# Tuning a minibinder against archease

How does a small protein hold on to a surface that mixes oily and charged groups? The site considered here, on archease from an unclassified Acidobacteriota bacterium, spreads hydrophobic side chains among acids and bases on helix, strand and loop. A binder has to cover the oily parts while finding partners for any polar groups it takes away from water.

Target sequence: MSVPRGYEYFEHTADVGALVRGVTLPRLFENASKAMFDLVCDRRAVRPRRAVRIAVNGSSLEDLLVRWLSELLFRLETDDMLFSTFSVDRVDRALLRARGTARGESIDRTRHALRREVKAVTYHQIRLVRGRSAWRVRIVFDV

Starting minibinder, 93 residues: MEKEPVFLMGDEGGSDASSAEGAEESLKKYLELLKEGKVDVEEVIKKSKTGVRFLKRMIKFFDDEEEYKKELEERYEVLKKYVKEFEEVKKKQ

Predicted structure:
């Protein structure tokens, strides 16, 4: 199936999975972020007014991605922010560091239709690989 | 209203809030804003308690991921400490 947005969902028992692609690691991280927030809300209704810087370290590329997504979830839960756009500046494979910016706004119950609650980003069967034309990852979200 | 909105872990000018050290730096800034009356004390306390519950849930969820779990535990202890500090500021009003 063609995936112009860089991800496809799949069912995984009571949870939701995403098969995410990106021509580079930064694009992969951006598309994974979009996949997670498209579960939560209609991203097109979220104005990219406030920028939030995210910087994470990890022990593998898979771990780095889980931590990256978990930091976005933390801001949603604690600061009541929804995000619509993501600019990952750098995914450093040698140092296992990722840095970038998420843009969004405070939840507005009159404009934002919330869809699913994402309770956590899991390590469940996560596998991040370099394919012929793109990086790919399989992510399962606890919903 | 004169008070600024609270972005306890998301308004990060120079702190990496994903570590215990960065989280503490952000929380210290909010403690000063509370003392200056620039943010709503109830909002800060509410959001910091929500953060405590989130971190507690993540610690349980990632019990098998020892490195990440340890980092979450450190942030959890920092945030619990500052919930007490914020509550103390509220009591002195």

Every verdict on binding here comes from a prediction, and the structures too are computed rather than measured. Each design is made from the baseline, the best design so far, and its mutations are kept only if it improves on that baseline.

## Design 1: Y68L

Binder Y68, on helix 3, packs against target R67. What happens with leucine in its place?

Result: The design is predicted to bind far worse, and no reliable pose emerges. Leucine may lack the broad, flat face that tyrosine lays against arginine.

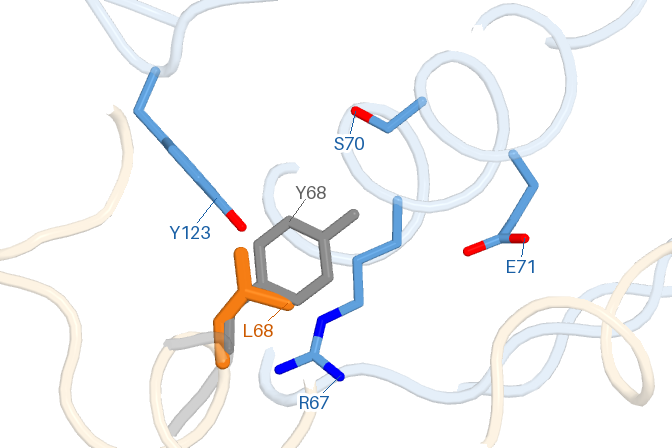
Y68L overlaid on the baseline pose, with the old side chain gray, the new one orange, and target R67, S70, E71 and Y123 blue. These views use one predicted model apiece and draw its polar contacts as dashes; a bond that most other predictions lack is treated as absent in the text.

## Design 2: G13E/Y68E

Binder loop residue G13 grazes target R53, and Y68 lies against target R67. How does a glutamate near each arginine fare?

Result: The pair comes out far behind in the prediction, with no dependable placement. Losing the ring again could account for this, though G13E is not tested alone.

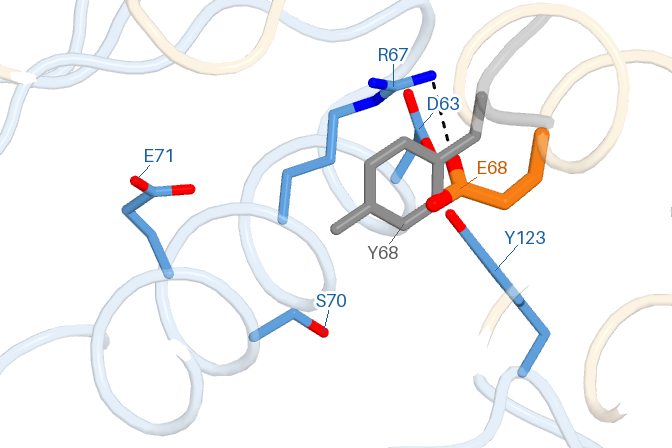
Y68E with target D63, R67, S70, E71 and Y123.

## Design 3: E65L

Binder E65, in the loop between helices 2 and 3, rests against target Y123. What does a hydrophobic leucine do here?

Result: E65L is expected to hurt greatly. The pose is too uncertain for contacts to explain why, although the loop may need a polar residue.

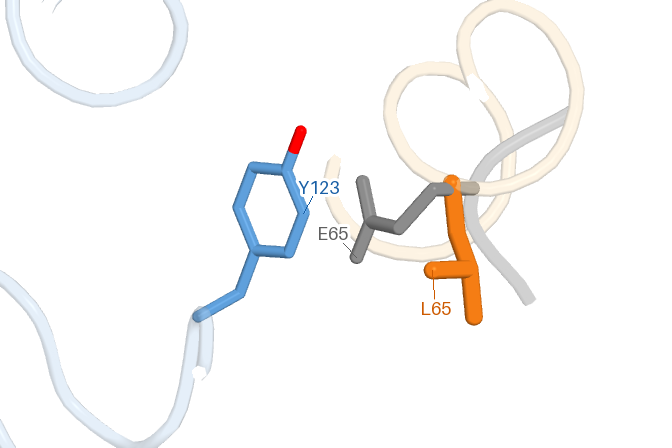
E65L with target Y123.

## Design 4: F62D/R75N

Binder F62, on helix 2, covers target V66 and Y123. Binder R75, on helix 3, forms a salt bridge with target E71, touches target F74 and sits near the target's own R75. What follows when both become short and polar?

Result: This design is far inferior by the score and cannot be placed with confidence. An acid on a hydrophobic patch and a lost salt bridge are both plausible costs.

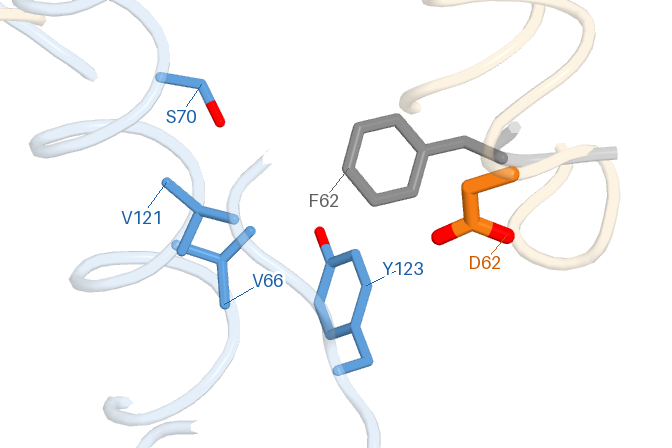
F62D overlaid on the baseline pose, with target V66, S70, V121 and Y123.

## Design 5: L8N/R57A

Binder loop residue L8 hydrogen-bonds through its backbone to target D79. R57, on helix 2, pairs with target E77 and bonds to the backbone of target K119. How do asparagine and alanine compare?

Result: Predicted binding is worse. The binder sits differently, and neither new residue keeps a steady contact. Alanine cannot replace arginine's polar bonds, but L8N may share the blame.

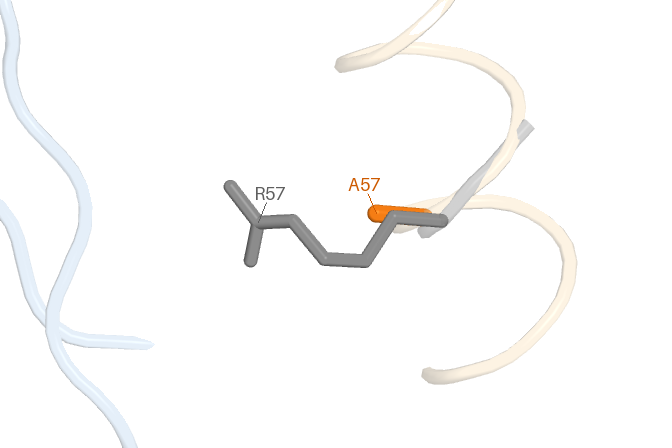
R57A, with the old binder overlaid on the new pose and no target residue near enough to draw.

## Design 6: L8R

Binder L8 meets target D79 through its backbone. What does a positive side chain do beside that acid?

Result: L8R comes out behind in the prediction. The arginine touches target D79 but also approaches target R50, a like charge. Binder F7 loses its packing on target R50 and M81, and binder M9 its backbone bond to target D79, suggesting a disturbed loop.

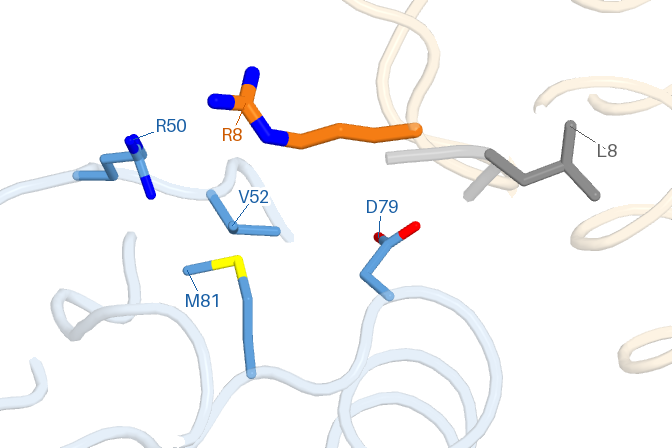
L8R with target R50, V52, D79 and M81.

## Design 7: L8F

What if binder L8, with its backbone bond to target D79, stays hydrophobic but grows into phenylalanine?

Result: The mutation is expected to hurt. F8 keeps the bond and reaches target F74, yet binder M9 again loses its bond to target D79. The loop's fit seems to matter more than an added contact.

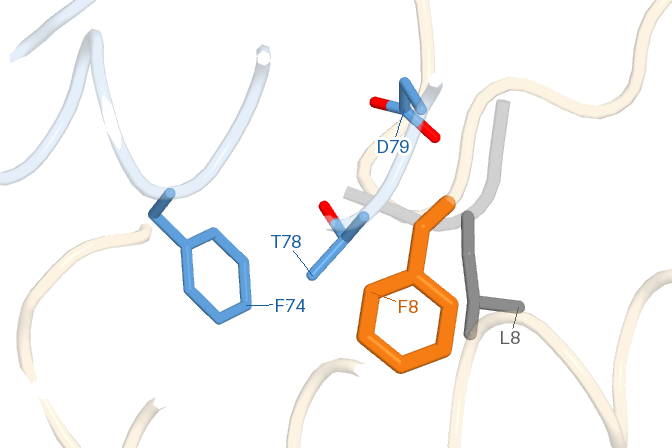
L8F with target F74, T78 and D79.

## Design 8: F54L/E71N

Binder F54, on helix 2, nestles against target L73, F74 and E77, while binder E71, on helix 3, pairs with target R67. What is the effect of shrinking both?

Result: The design is predicted to bind far worse, leaving no trustworthy pose. Reduced packing, the missing salt bridge or both could be responsible.

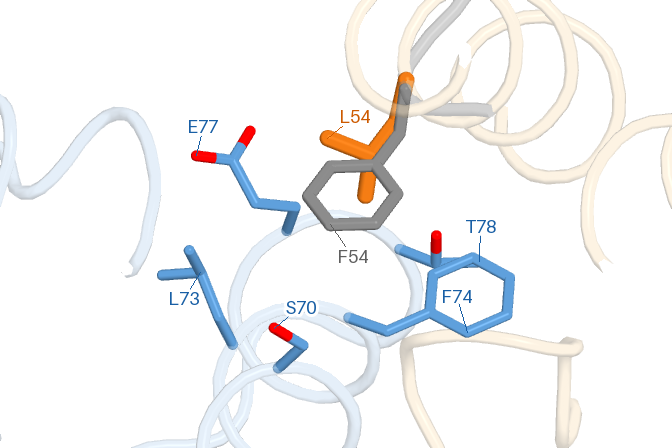
F54L overlaid on the baseline pose, with target S70, L73, F74, E77 and T78.

## Design 9: F7W/G10Y

In the binder's opening loop, F7 lies on target R50, D79 and M81, and the G10 backbone bonds to target D79. How does the loop take two large rings?

Result: The prediction is about level, so the baseline stays. The pose changes, however: W7 has no steady contact and Y10 only brushes target H12. A similar outcome therefore does not show that the original arrangement accepts these rings.

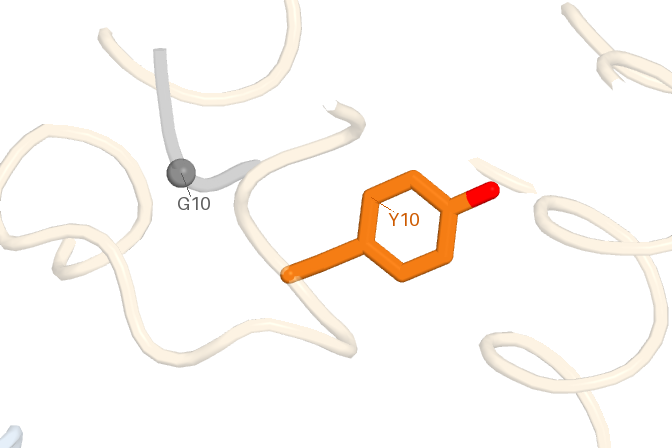
G10Y, with the old binder overlaid on the new pose and no target residue near enough to draw.

## Design 10: S18D/R75D

Binder loop residue S18 bonds to the backbone of target A55 and touches target E71, the salt-bridge partner of binder R75. What happens when both become aspartate?

Result: The pair is far inferior by the score, with no convincing pose. Both acids would sit near target E71, so repulsion is a likely cause.

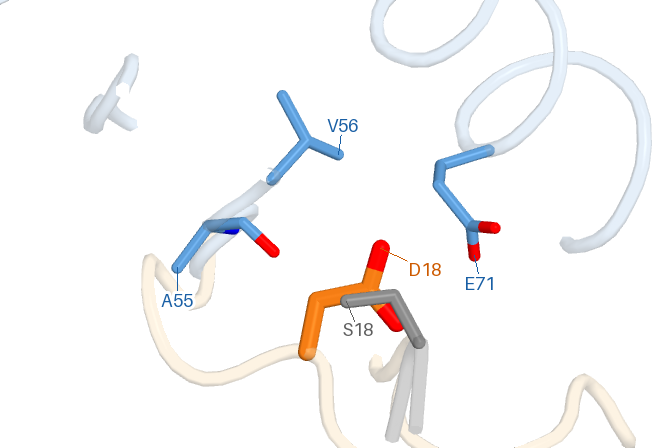
S18D overlaid on the baseline pose, with target A55, V56 and E71.

## Design 11: D16N/F62Y

Binder loop residue D16 touches target A55, and F62 covers target V66 and Y123. What comes of removing a charge from one and adding a hydroxyl to the other?

Result: The design is predicted to bind better and becomes the baseline. N16 has no steady contact, while Y62 keeps the ring's packing and adds hydrogen bonds to target S70 and the backbone of target V121. Those bonds are the likelier explanation, but neither mutation is tested alone.

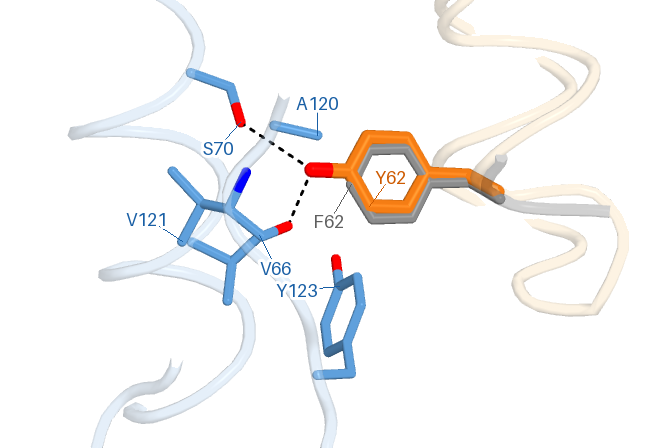
F62Y with target V66, S70, A120, V121 and Y123.

## Design 12: Y68M

Binder Y68 now touches both target R67 and Y123. How does flexible methionine serve in that space?

Result: Y68M comes out behind in the prediction. Methionine reaches the same partners, but contacts shift elsewhere: binder D11 gains a salt bridge with target R50, while binder Y62 loses target V66. Together with the leucine and glutamate designs, this suggests a preference for the ring.

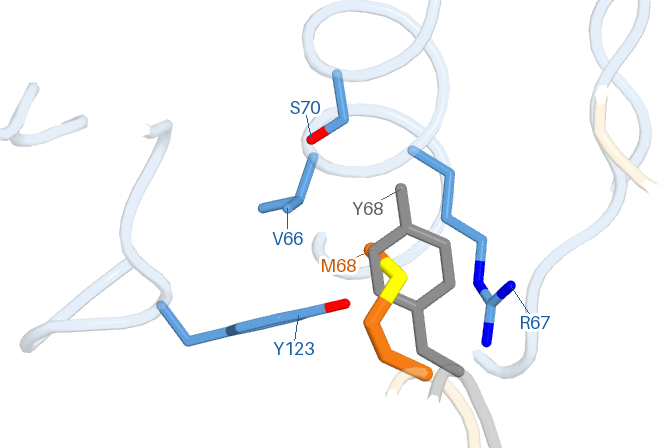
Y68M with target V66, R67, S70 and Y123.

## Design 13: D63K

Binder D63, in the loop after helix 2, has no steady target contact. What does reversing its charge do?

Result: D63K is far superior by the score and joins the baseline. Lysine makes no steady contact either, and binder Y68 loses its touch on target Y123, so contacts do not explain the gain. One possibility is that lysine eases repulsion within this acidic stretch of the binder.

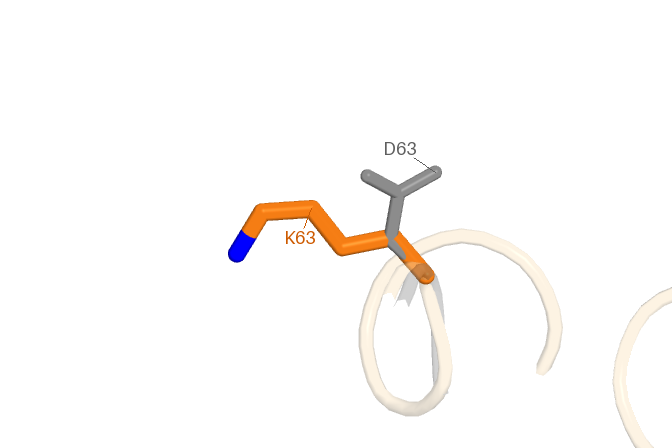
D63K, with no target residue near enough to draw.

## Design 14: L8V/S18Y

Binder L8 bonds to target D79, and S18 bonds to target A55 while touching target E71. How do a shorter valine and a bulkier tyrosine fare?

Result: Together they are expected to hurt greatly. V8 only skims the target, and Y18 lies on target A55 and E71 without serine's hydrogen bond. Binder M9 also loses its bond to target D79, so either mutation may unsettle the loop.

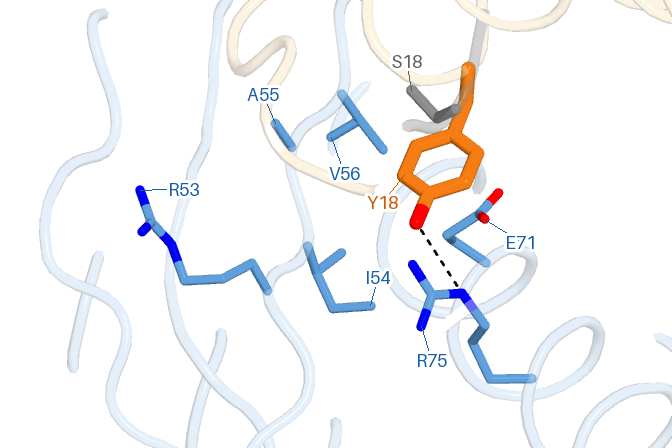
S18Y with target R53, I54, A55, V56, E71 and R75.

## Design 15: L8K/Y62W

Binder L8 bonds to target D79, while Y62 covers target V66 and Y123 and bonds to target S70 and V121. What do lysine and tryptophan bring?

Result: The design falls far behind in the prediction. K8 sits near the like charge of target R50, and binder F7 loses its packing. W62 lies on target V121, T122 and Y123 without tyrosine's hydrogen bonds. Both changes could contribute.

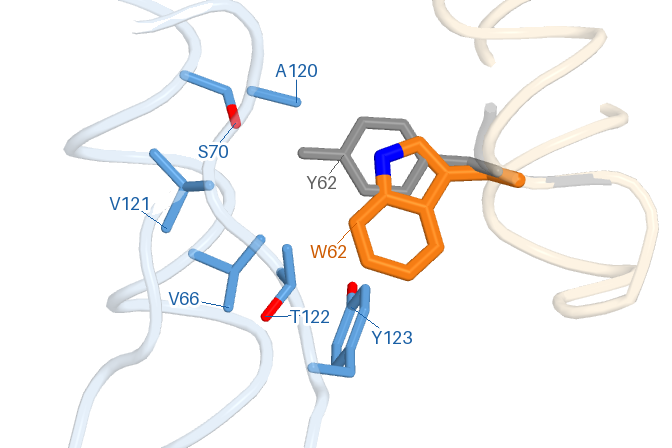
Y62W with target V66, S70, A120, V121, T122 and Y123.

## Design 16: E67T/L79F

On binder helix 3, E67 lightly brushes target S59 and R67, and L79 has no steady contact. What happens with threonine and phenylalanine?

Result: The pair comes out ahead in the prediction and is carried forward. T67 hydrogen-bonds to target R67, F79 reaches target F74, and binder R75 no longer sits close to target R75. Any of these could help, so neither mutation gets sole credit.

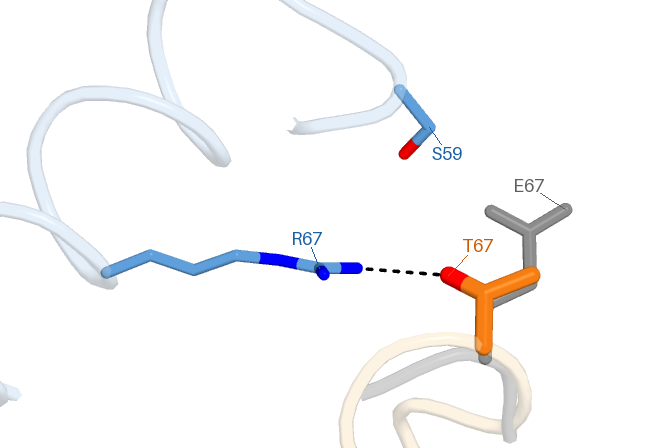
E67T with target S59 and R67.

## Design 17: G10D

In this baseline, binder G10 makes only glancing contact with target V52 and D79. What does aspartate change?

Result: Predicted binding is about the same, and glycine stays. D10 forms a salt bridge with target R50, perhaps offset by the cost of shedding water or losing glycine's flexibility.

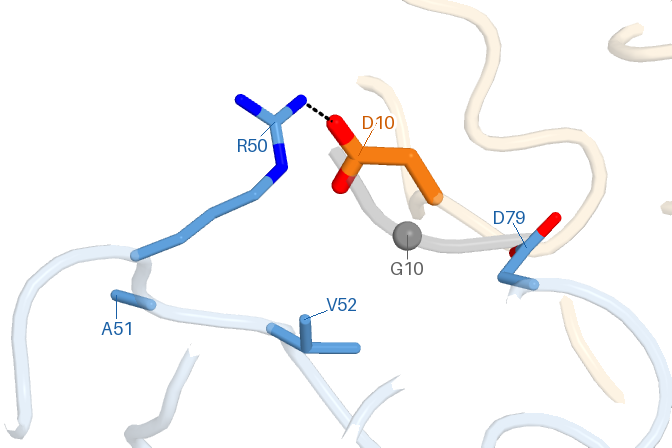
G10D with target R50, A51, V52 and D79.

## Design 18: F61Q

Binder F61, on helix 2, lies across target A120, T122 and D142. How does polar glutamine compare?

Result: The two are about even by the score, so F61 remains. Q61 touches only target A120. Nearby contacts are traded, with binder Y62 gaining packing on target V121 and binder M58 losing target A120. This ring appears replaceable.

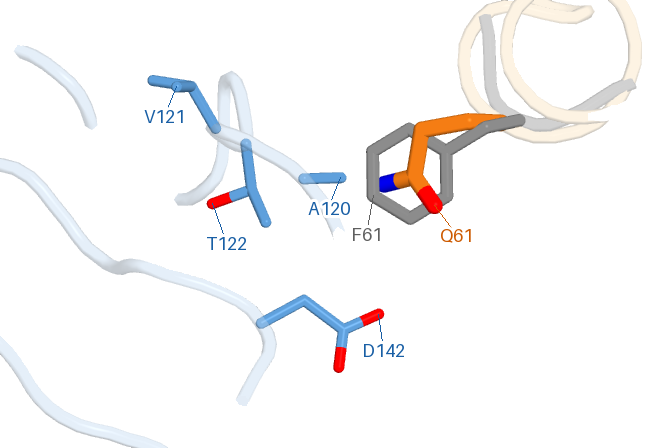
F61Q with target A120, V121, T122 and D142.

## Design 19: E12Y

Binder loop residue E12 touches target A51, and their backbones share a hydrogen bond. What does tyrosine do here?

Result: E12Y is expected neither to help nor to hurt, and is not kept. Y12 has no steady contact, suggesting that the link to target A51 contributes little.

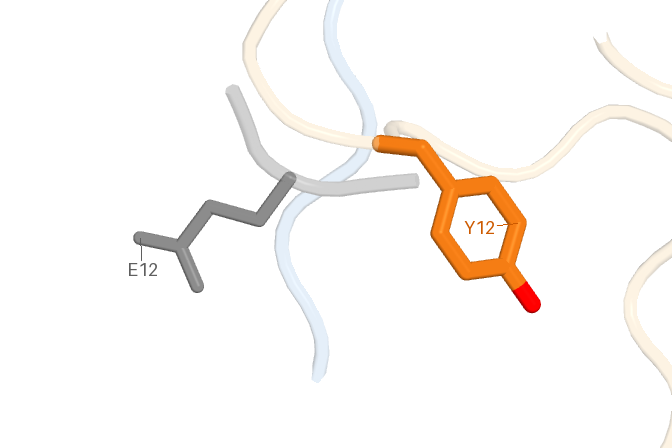
E12Y, with the old binder overlaid on the new pose and no target residue near enough to draw.

## The final baseline: D16N/F62Y/D63K/E67T/L79F

Design 16 is the best overall. It is predicted to bind far better than the start, with a confidently modelled interface.

Final sequence: MEKEPVFLMGDEGGSNASSAEGAEESLKKYLELLKEGKVDVEEVIKKSKTGVRFLKRMIKFYKDEETYKKELEERYEVFKKYVKEFEEVKKKQ

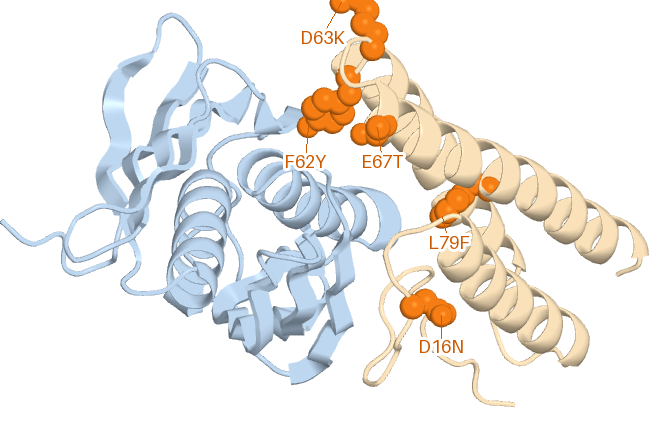
The final complex, with the target pale blue, the binder pale orange and side chains that differ from the start as orange spheres.

## What this target wants from a binder

The predictions favor aromatic packing supported by polar bonds. Binder F54, L55, M9 and F79 gather around target F74. Tyrosine at binder position 62 covers target V66 and Y123 while bonding to target S70 and V121, and tyrosine at 68 lies against target R67. Around them, binder R57 and R75 pair with target E77 and E71, and binder T67 bonds to target R67. Several of these positions change only in paired mutations, and M9 and L55 never change, so their individual worth is uncertain.

In the binder's loops, the predictions favor lysine at 63 despite its lack of steady contact, glutamate at 65 and a small hydrogen-bonding serine at 18. They also favor leucine at 8, with F7 and M9 holding their places around target D79. Binder positions 10, 12 and 61 each tolerate the single substitution tried.

The changes to avoid, as predicted, are replacing binder L8 or Y68, putting leucine at 65, and placing acids beside target E71. Designs with aspartate or tryptophan at 62, or with smaller residues at 54 or 57, also fall behind. A new contact alone is a poor guide, since its predicted value depends on what the rest of the interface gives up.